The binder, a 117-residue nanobody, covers a β-strand, an adjoining loop and parts of the neighbouring helices on a DUF600 family protein from Eubacteriales. All structures and binding outcomes here come from prediction, and none has been measured.

The target sequence, which may be one domain of the protein, is: MNLDFQDIFNELLNILPSGWENAIFMAEYTSGSYSMRCYSKESNNNYINVMKMKGISKPQVIKTYKALNDIFQKERMELVESSWYAITLKFDKNGKFSSDFDYNSHEENVLEYLEQWEQKNVL

The starting nanobody is: QVQLQESGGGLVQPGGSLRLSCAASGSIFSIINLGWYRQAPGKQRELVAAITFDGSTEYADSVKGRFTISRDNAKNTVYLQMNSLKPEDTAVYYCTADDLRYYRTYWGQGTQVTVSS

Backbone model:
């Protein structure tokens, strides 16, 4: 595993709102696509998808996700036999950090997978 | 689900021109960004050109002034006009689509462009 988590975190800072305290990021891959989501929380509020926040630049979020895709695909192509299909990152403003990888493809049921992921991690 | 089909690649001499097309089909709506990436053997994929759903464009420095991206929203098709082609432009060219309603990015299977005498 040769992911540069500092570079990943620096990219994510471009889309986190001022005042964020906790964040959850997830990227998921199929054979011909990817999707990503980032949730942010302030104080005791609920997590909110950054794409739905007021004042957010949606073009900047898309640009950030494309930059992250370059980072992730470089790693995924280097791991030919044990490539992961999803990554979940959880972190806070104080630098506490965790990562989780899913090595199973969920392409046939991707919408159900994403709903279950959101229920487990965000809601 | 979105499906992308590239066409228009081929063999061309230096200084020549090609026009790539990519039709997006499937569960398509009008809010989608489109673009082109390329990958030469042994190199990393790089952005060539992109056009947002509102019409803004972006180009790699290496192709500015030579390549032009355009889209036909009625056909959900993106085009890449490539002029003054150089051997360095030889690559597989991949169409990409950003579905902004479902936050998913797709890519096609690619079309080969070869610039050689």
């Amino acid at each position: 595993m040769n992911l540069d988590f500092q570079d990943i975190f620096n990219e994510l800072l471009n889309i986190l709102p001022s005042g964020w305290e906790n964040a959850i990021f997830m990227a998921e891959y199929t054979s011909g696509s990817y999707s990503m989501r980032c949730y942010s929380k302030e104080s005791n509020n609920n997590y909110i998808n950054v794409m739905k926040m007021k004042g957010i630049s949606k073009p900047q979020v898309i640009k950030t996700y494309k930059a992250l895709n370059d980072i992730f695909q470089k790693e995924r192509m280097e791991l030919v036999e044990s490539s992961w299909y999803a990554i979940t990152l959880k972190f806070d403003k104080n630098g506490k950090f965790s990562s989780d990888f899913d090595y199973n493809s969920h392409e046939e049921n991707v919408l159900e997978y994403l709903e279950q992921w959101e229920q487990k991690n965000v809601l | 689900q979105v499906q992308l089909q590239e066409s228009g690649g081929g063999l061309v001499q230096p200084g020549g021109s090609l026009r790539l097309s990519c039709a997006a089909s499937g569960s398509i709506f009008s809010i989608i960004n489109l673009g082109w990436y390329r990958q030469a053997p042994g190199k990393q994929r790089e952005l060539v050109a992109a056009i947002t759903f509102d019409g803004s464009t972006e180009y790699a420095d290496s192709v500015k002034g030579r390549f032009t991206i355009s889209r036909d929203n009625a056909k959900n098709t993106v085009y890449l006009q490539m002029n003054s082609l150089k051997p360095e432009d030889t690559a597989v060219y991949y169409c990409t689509a950003d579905d902004l309603r479902y936050y998913r990015t797709y890519w096609g299977q690619g079309t080969q462009v070869t610039v050689s005498s």

Numbering runs sequentially along each chain rather than by an antibody scheme. The binder's CDR3 lies along target S33–S35, with backbone hydrogen bonds from T105 to target Y34 and from framework W107 to target G32. Binder D98 and R104 form salt bridges with target K66 and E28, respectively. Every mutation is in the binder, and each variant is built on and compared with the incumbent, the best design so far.

The R104W variant is predicted to bind much worse. Besides pairing with target E28, the arginine hydrogen-bonds to target S33 and S35 and lies against the strand. Tryptophan offers bulk without charge, and no reliable complex emerges.

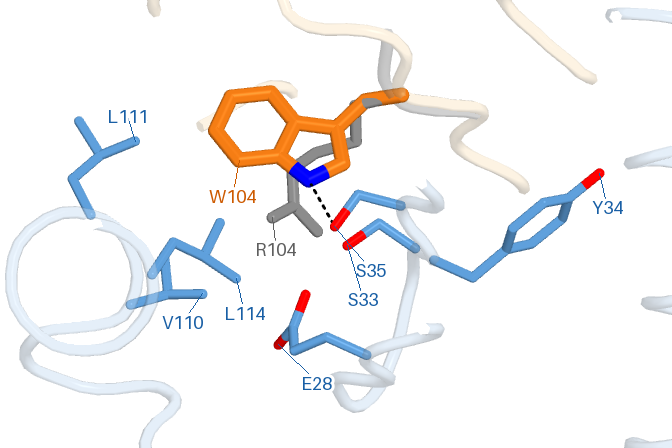
R104W near target E28, S33, Y34 and S35, with the old side chain gray, the new one orange and target residues blue. Dashes in these pictures mark polar contacts in a single prediction; the text follows the consensus of the predictions, so the two can differ.

With D98E and Y103F together, predicted binding is reduced. The longer acid still pairs with target K66, and the phenylalanine extends its contacts from target M51 to I62 and Y65. These contacts do not explain the decline, and neither mutation is isolated.

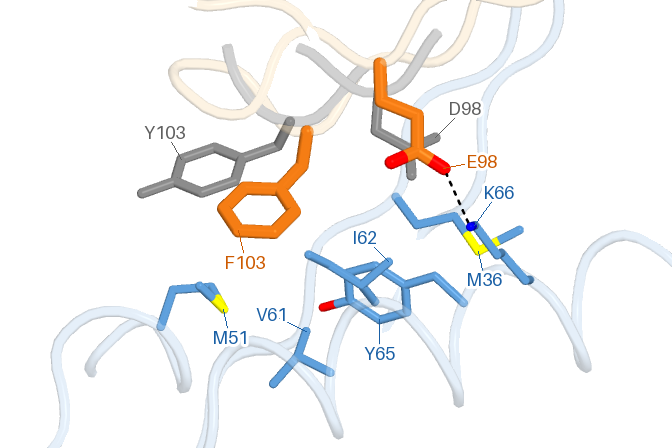
D98E and Y103F with target M51, I62, Y65 and K66.

Y106P sharply reduces predicted binding. The tyrosine rests against target S33, whereas the proline variant has no dependable pose. Proline removes the aromatic ring and constrains the backbone, which may disturb the strand pairing on either side.

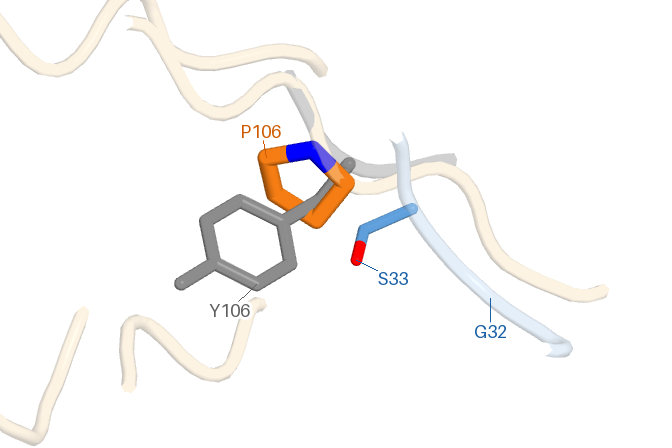
Y106P beside target G32 and S33.

Predicted binding falls steeply with R104L. Leucine can mimic the arginine's aliphatic stem, but not its bonds to target E28 and the serines, and the binder cannot be placed with confidence.

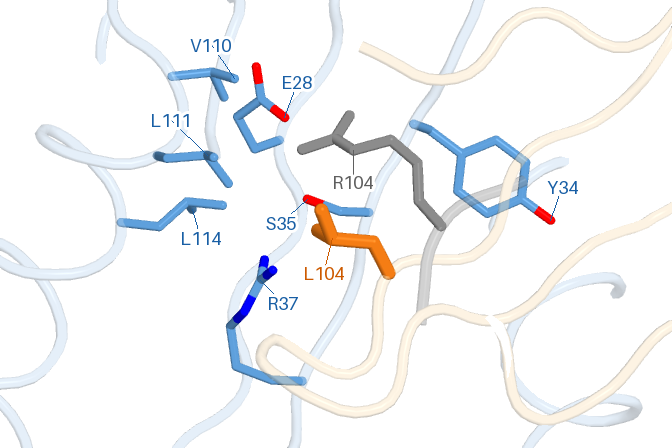
R104L near target E28, Y34, S35 and R37.

R104H is also predicted to bind much worse, with no well-defined complex. Histidine can form hydrogen bonds, but it is shorter than arginine and mostly neutral, so it probably cannot replace the ion pair with target E28.

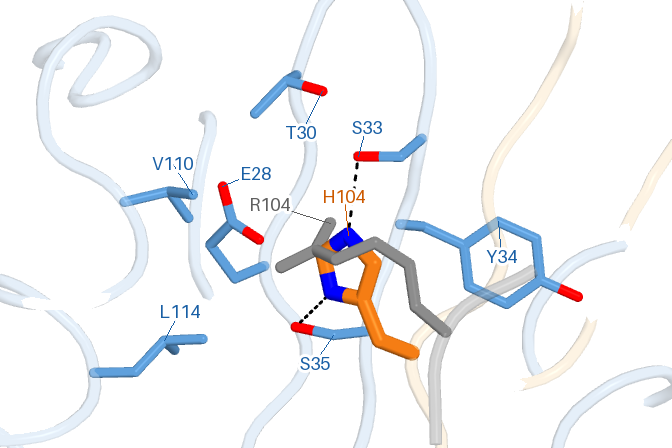
R104H near target E28, T30, S33 and S35.

Combining R104L with T105V greatly reduces predicted binding, although this variant adopts a pose. L104 touches only target S35, while V105 keeps the threonine's backbone bond and packing with target Y34. Binder Y102 and Y103 gain backbone hydrogen bonds to target R37 and M36, and Y103 shifts from target M51 to I62. These gains apparently cannot offset the loss of the arginine.

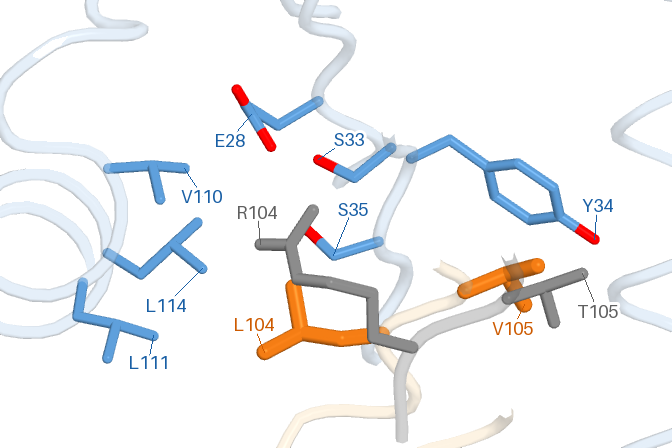
R104L and T105V with target E28, S33, Y34 and S35.

The CDR1 pair I28T and F29S is predicted to bind better and becomes the incumbent. Neither position makes a persistent target contact before or after. Replacing hydrophobic side chains with small polar ones might alter the loop's conformation, but the contacts offer no explanation, and the credit cannot be divided.

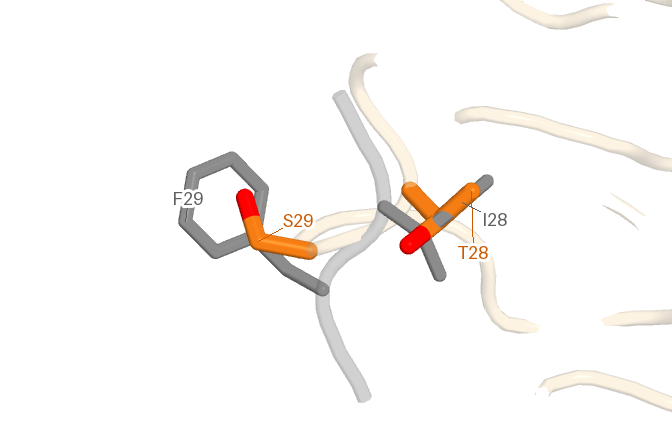
I28T and F29S, with no target residue close enough to be drawn.

Y102R leaves predicted binding essentially unchanged, so the incumbent stays. The tyrosine lies against target L111, whereas the arginine only grazes target S35. That hydrophobic contact therefore seems to contribute little.

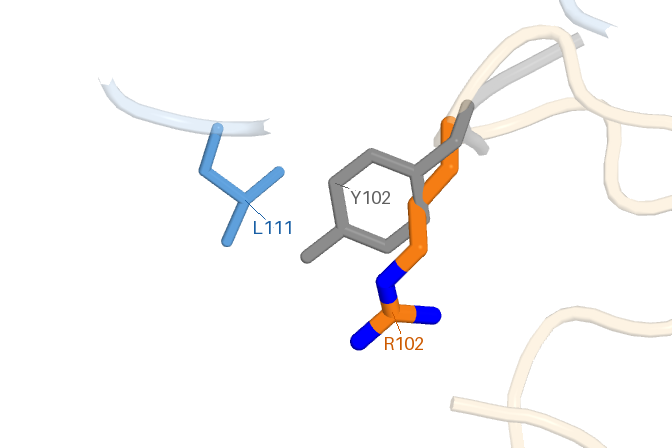
Y102R beside target L111.

For R104I, predicted binding is far lower. The branched, nonpolar side chain has nothing to offer target E28 or the serine hydroxyls, and the docking becomes uncertain.

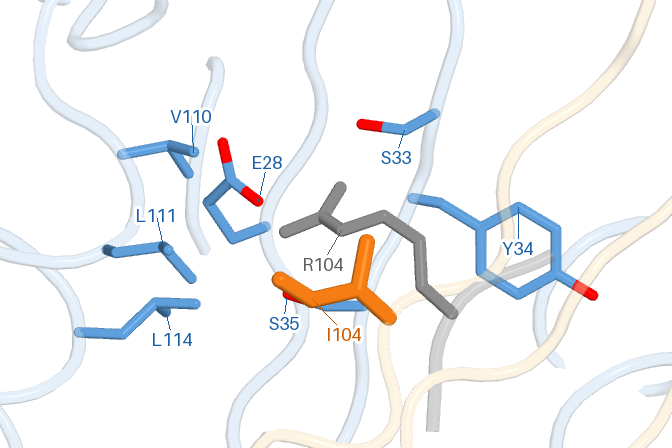
R104I near target E28, S33, Y34 and S35.

A variant carrying N33K and Y102R is predicted to bind worse. CDR1 position 33 loses a marginal contact with target I62, and R102 trades target L111 for glancing contacts with S35 and R37. New hydrogen bonds link binder Y37 to target K66 and the Y103 backbone to target M36. Because Y102R alone is neutral, the lysine is the likelier cause, alone or through the combination, perhaps because it adds positive charge near target K66.

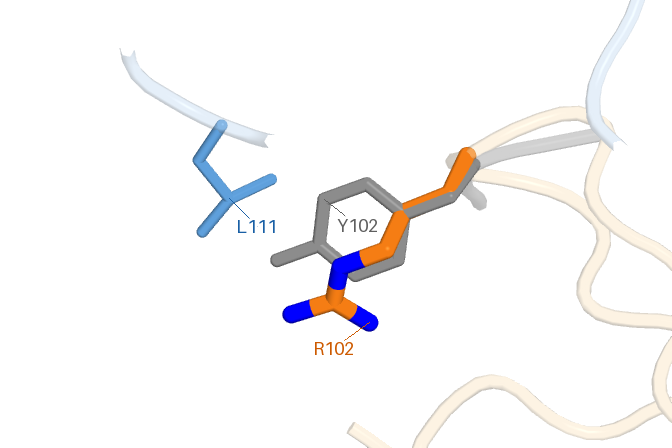
The Y102R mutation of this pair, beside target L111.

R104H with T105L lowers predicted binding greatly. Without a credible pose, neither the arginine's interactions nor the backbone bond to target Y34 can be traced. R104H alone has a similar effect, so little can be concluded about the leucine.

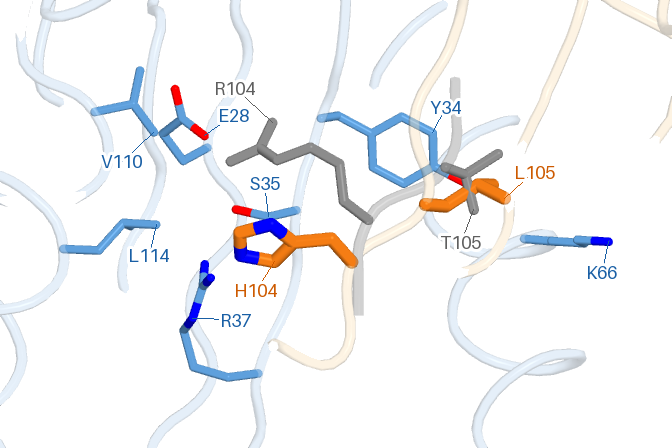
R104H and T105L with target E28, Y34, S35 and K66.

Predicted binding is about the same with Y103D, which is not kept. Aspartate gives up the tyrosine's packing against target M51, but its backbone hydrogen-bonds to target M36. The two effects may cancel, and an aromatic ring appears optional in this background.

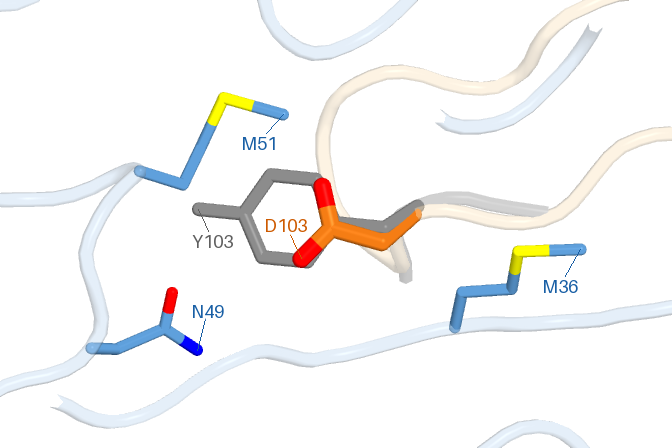
Y103D near target M36, N49 and M51.

The R104Y variant is predicted to bind far worse and has no trustworthy pose. Tyrosine supplies length and a hydroxyl but no positive charge, which again suggests that hydrogen-bonding capacity alone is insufficient opposite target E28.

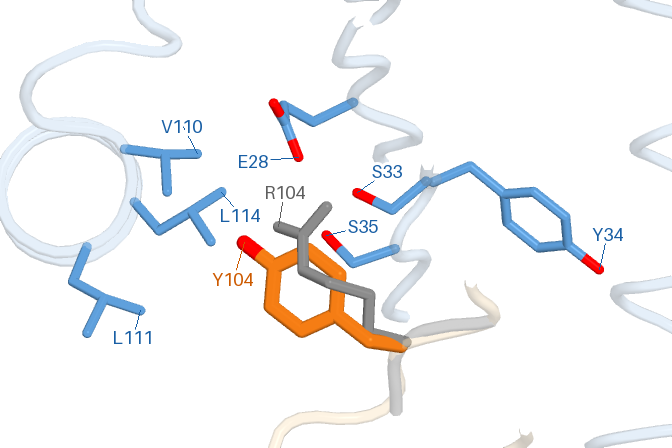
R104Y near target E28, S33, Y34 and S35.

I32V makes no appreciable difference to predicted binding and is not retained. This CDR1 isoleucine only brushes target I62, and the shorter valine has no lasting contact, consistent with a peripheral position.

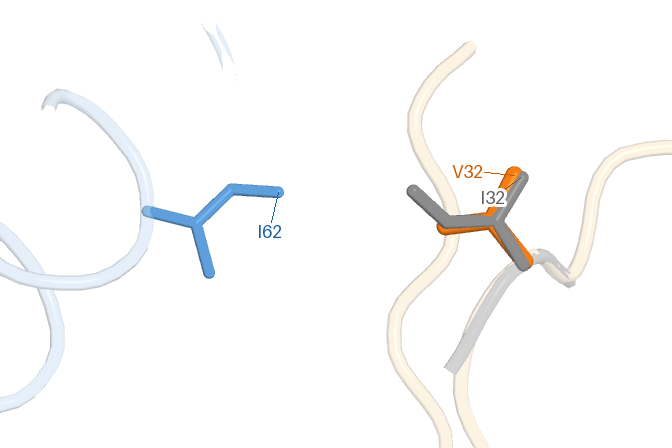
I32V beside target I62.

T105V improves predicted binding and joins the incumbent. Valine preserves the backbone hydrogen bond and packing with target Y34, and binder Y103 gains contacts with target I62 and Y65. The mutation swaps a hydroxyl for a methyl while keeping the β-branched shape that suits a strand. The nonpolar group may sit better against the target's aromatic ring and help seat the loop.

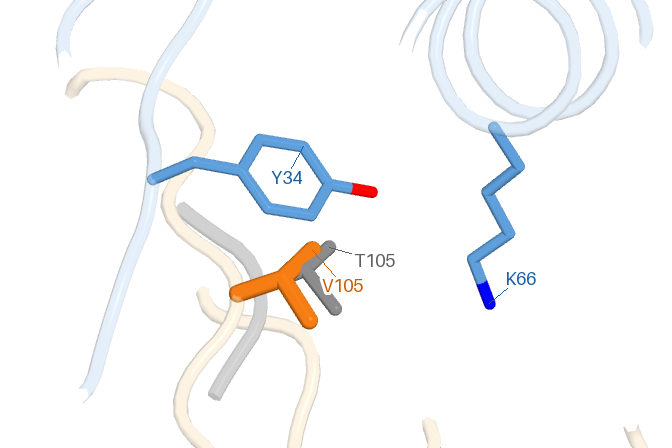
T105V with target Y34 and K66.

With N33L, the design is predicted to bind better, and this variant becomes the incumbent. Asparagine and leucine both make only slight contact with target K66, so the contacts do not account for the gain. A nonpolar side chain may suit this rim of the interface, which would also fit the result with lysine.

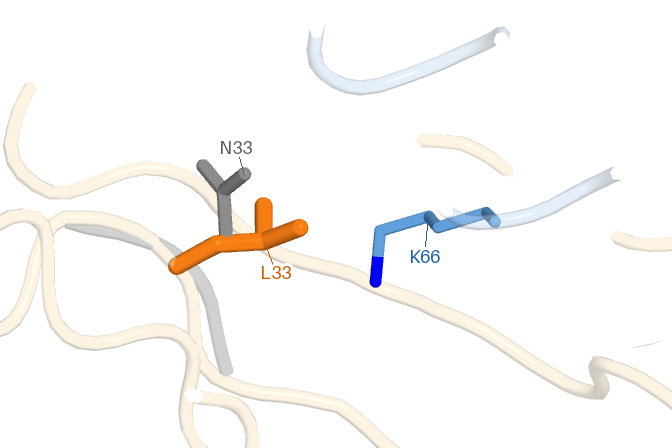
N33L beside target K66.

Y103M with R104L is predicted to bind much worse. Methionine reproduces the incumbent tyrosine's backbone bond to target M36 and its packing on target M51, I62 and Y65. L104 keeps only a contact with target S35, so the missing salt bridge and serine hydrogen bonds are the probable cause.

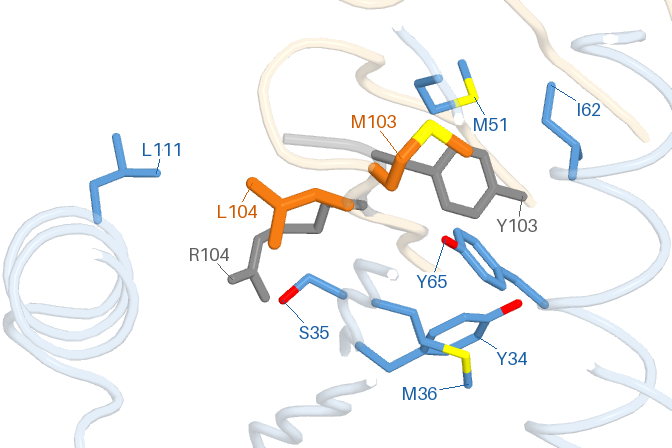
Y103M and R104L with target S35, M36, M51, I62 and Y65.

A large drop in predicted binding follows R104V with Y106I, and no convincing complex forms. The pair removes both the arginine's polar interactions and the ring lying against target S33. Other replacements of R104 suggest that valine could explain the drop, although the isoleucine may contribute.

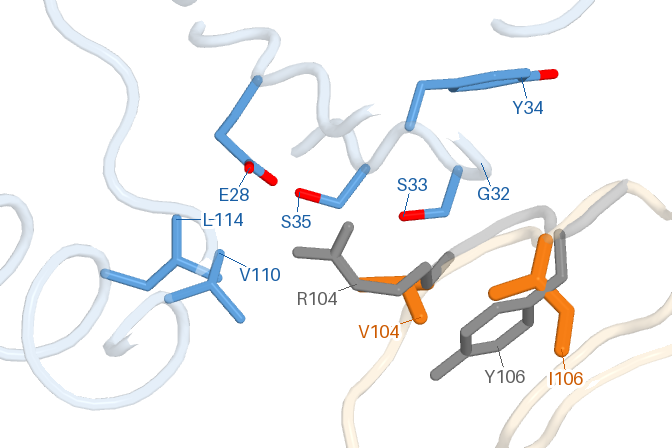
R104V and Y106I laid onto the earlier design's pose, near target E28, G32, S33 and S35.

V105I with Y106T strongly reduces predicted binding. I105 keeps the backbone bond and packing with target Y34, but T106 only skims target G32 and S33. Binder L100 gains contact with target M51, while Y102 loses its backbone bond to target R37 and Y103 leaves target I62 and Y65. The loop seems to sit differently, whether from extra bulk at 105, loss of the ring at 106, or both.

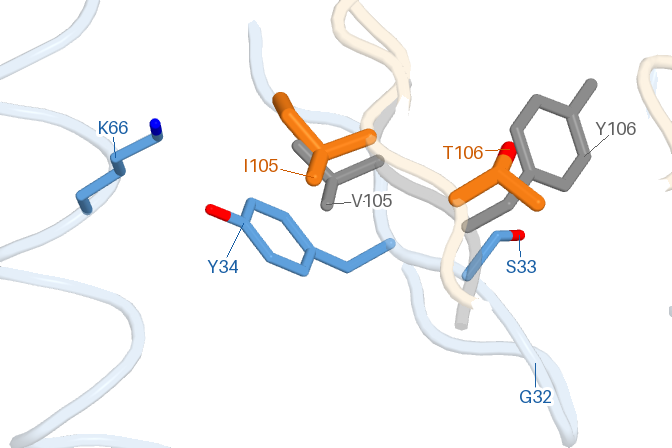
V105I and Y106T with target G32, S33, Y34 and K66.

The best design overall carries I28T, F29S, N33L and T105V. It has a confidently modelled interface and is predicted to bind far better than the starting nanobody.

Its sequence is: QVQLQESGGGLVQPGGSLRLSCAASGSTSSIILLGWYRQAPGKQRELVAAITFDGSTEYADSVKGRFTISRDNAKNTVYLQMNSLKPEDTAVYYCTADDLRYYRVYWGQGTQVTVSS

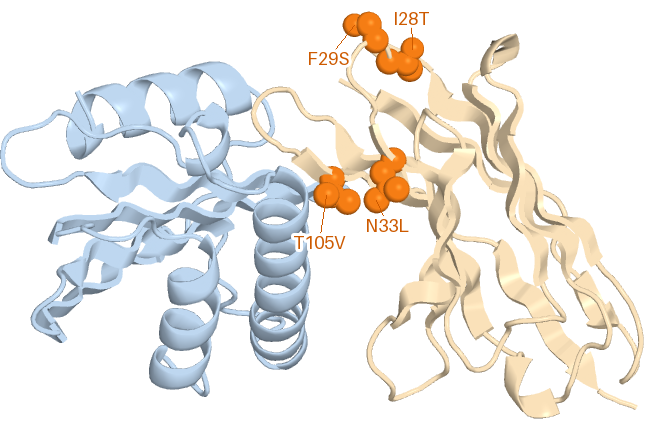
The final complex, with the target pale blue, the binder pale orange and side chains that differ from the start as orange spheres.

For this target, the predictions favor a CDR3 that pairs like a β-strand, with binder Y103, V105 and W107 making backbone bonds to target M36, Y34 and G32, and Y102 adding one to target R37. The clearest side-chain requirement is arginine at binder position 104, facing target E28, S33 and S35. Every aromatic, aliphatic or histidine replacement tried there comes with a large predicted loss. Valine is preferred to threonine at 105, and tyrosine is best kept at 106, where proline is especially to be avoided and other replacements appear only in unfavorable pairs. Binder D98 supplies the acid for target K66, with no sign that glutamate helps.

Binder positions 102 and 103 appear more tolerant, although the final Y103 packs against the hydrophobic patch of target M51, I62 and Y65. In CDR1, the predictions favor leucine rather than lysine at 33 and the small polar pair T28 and S29, even though these positions have little or no contact with the target.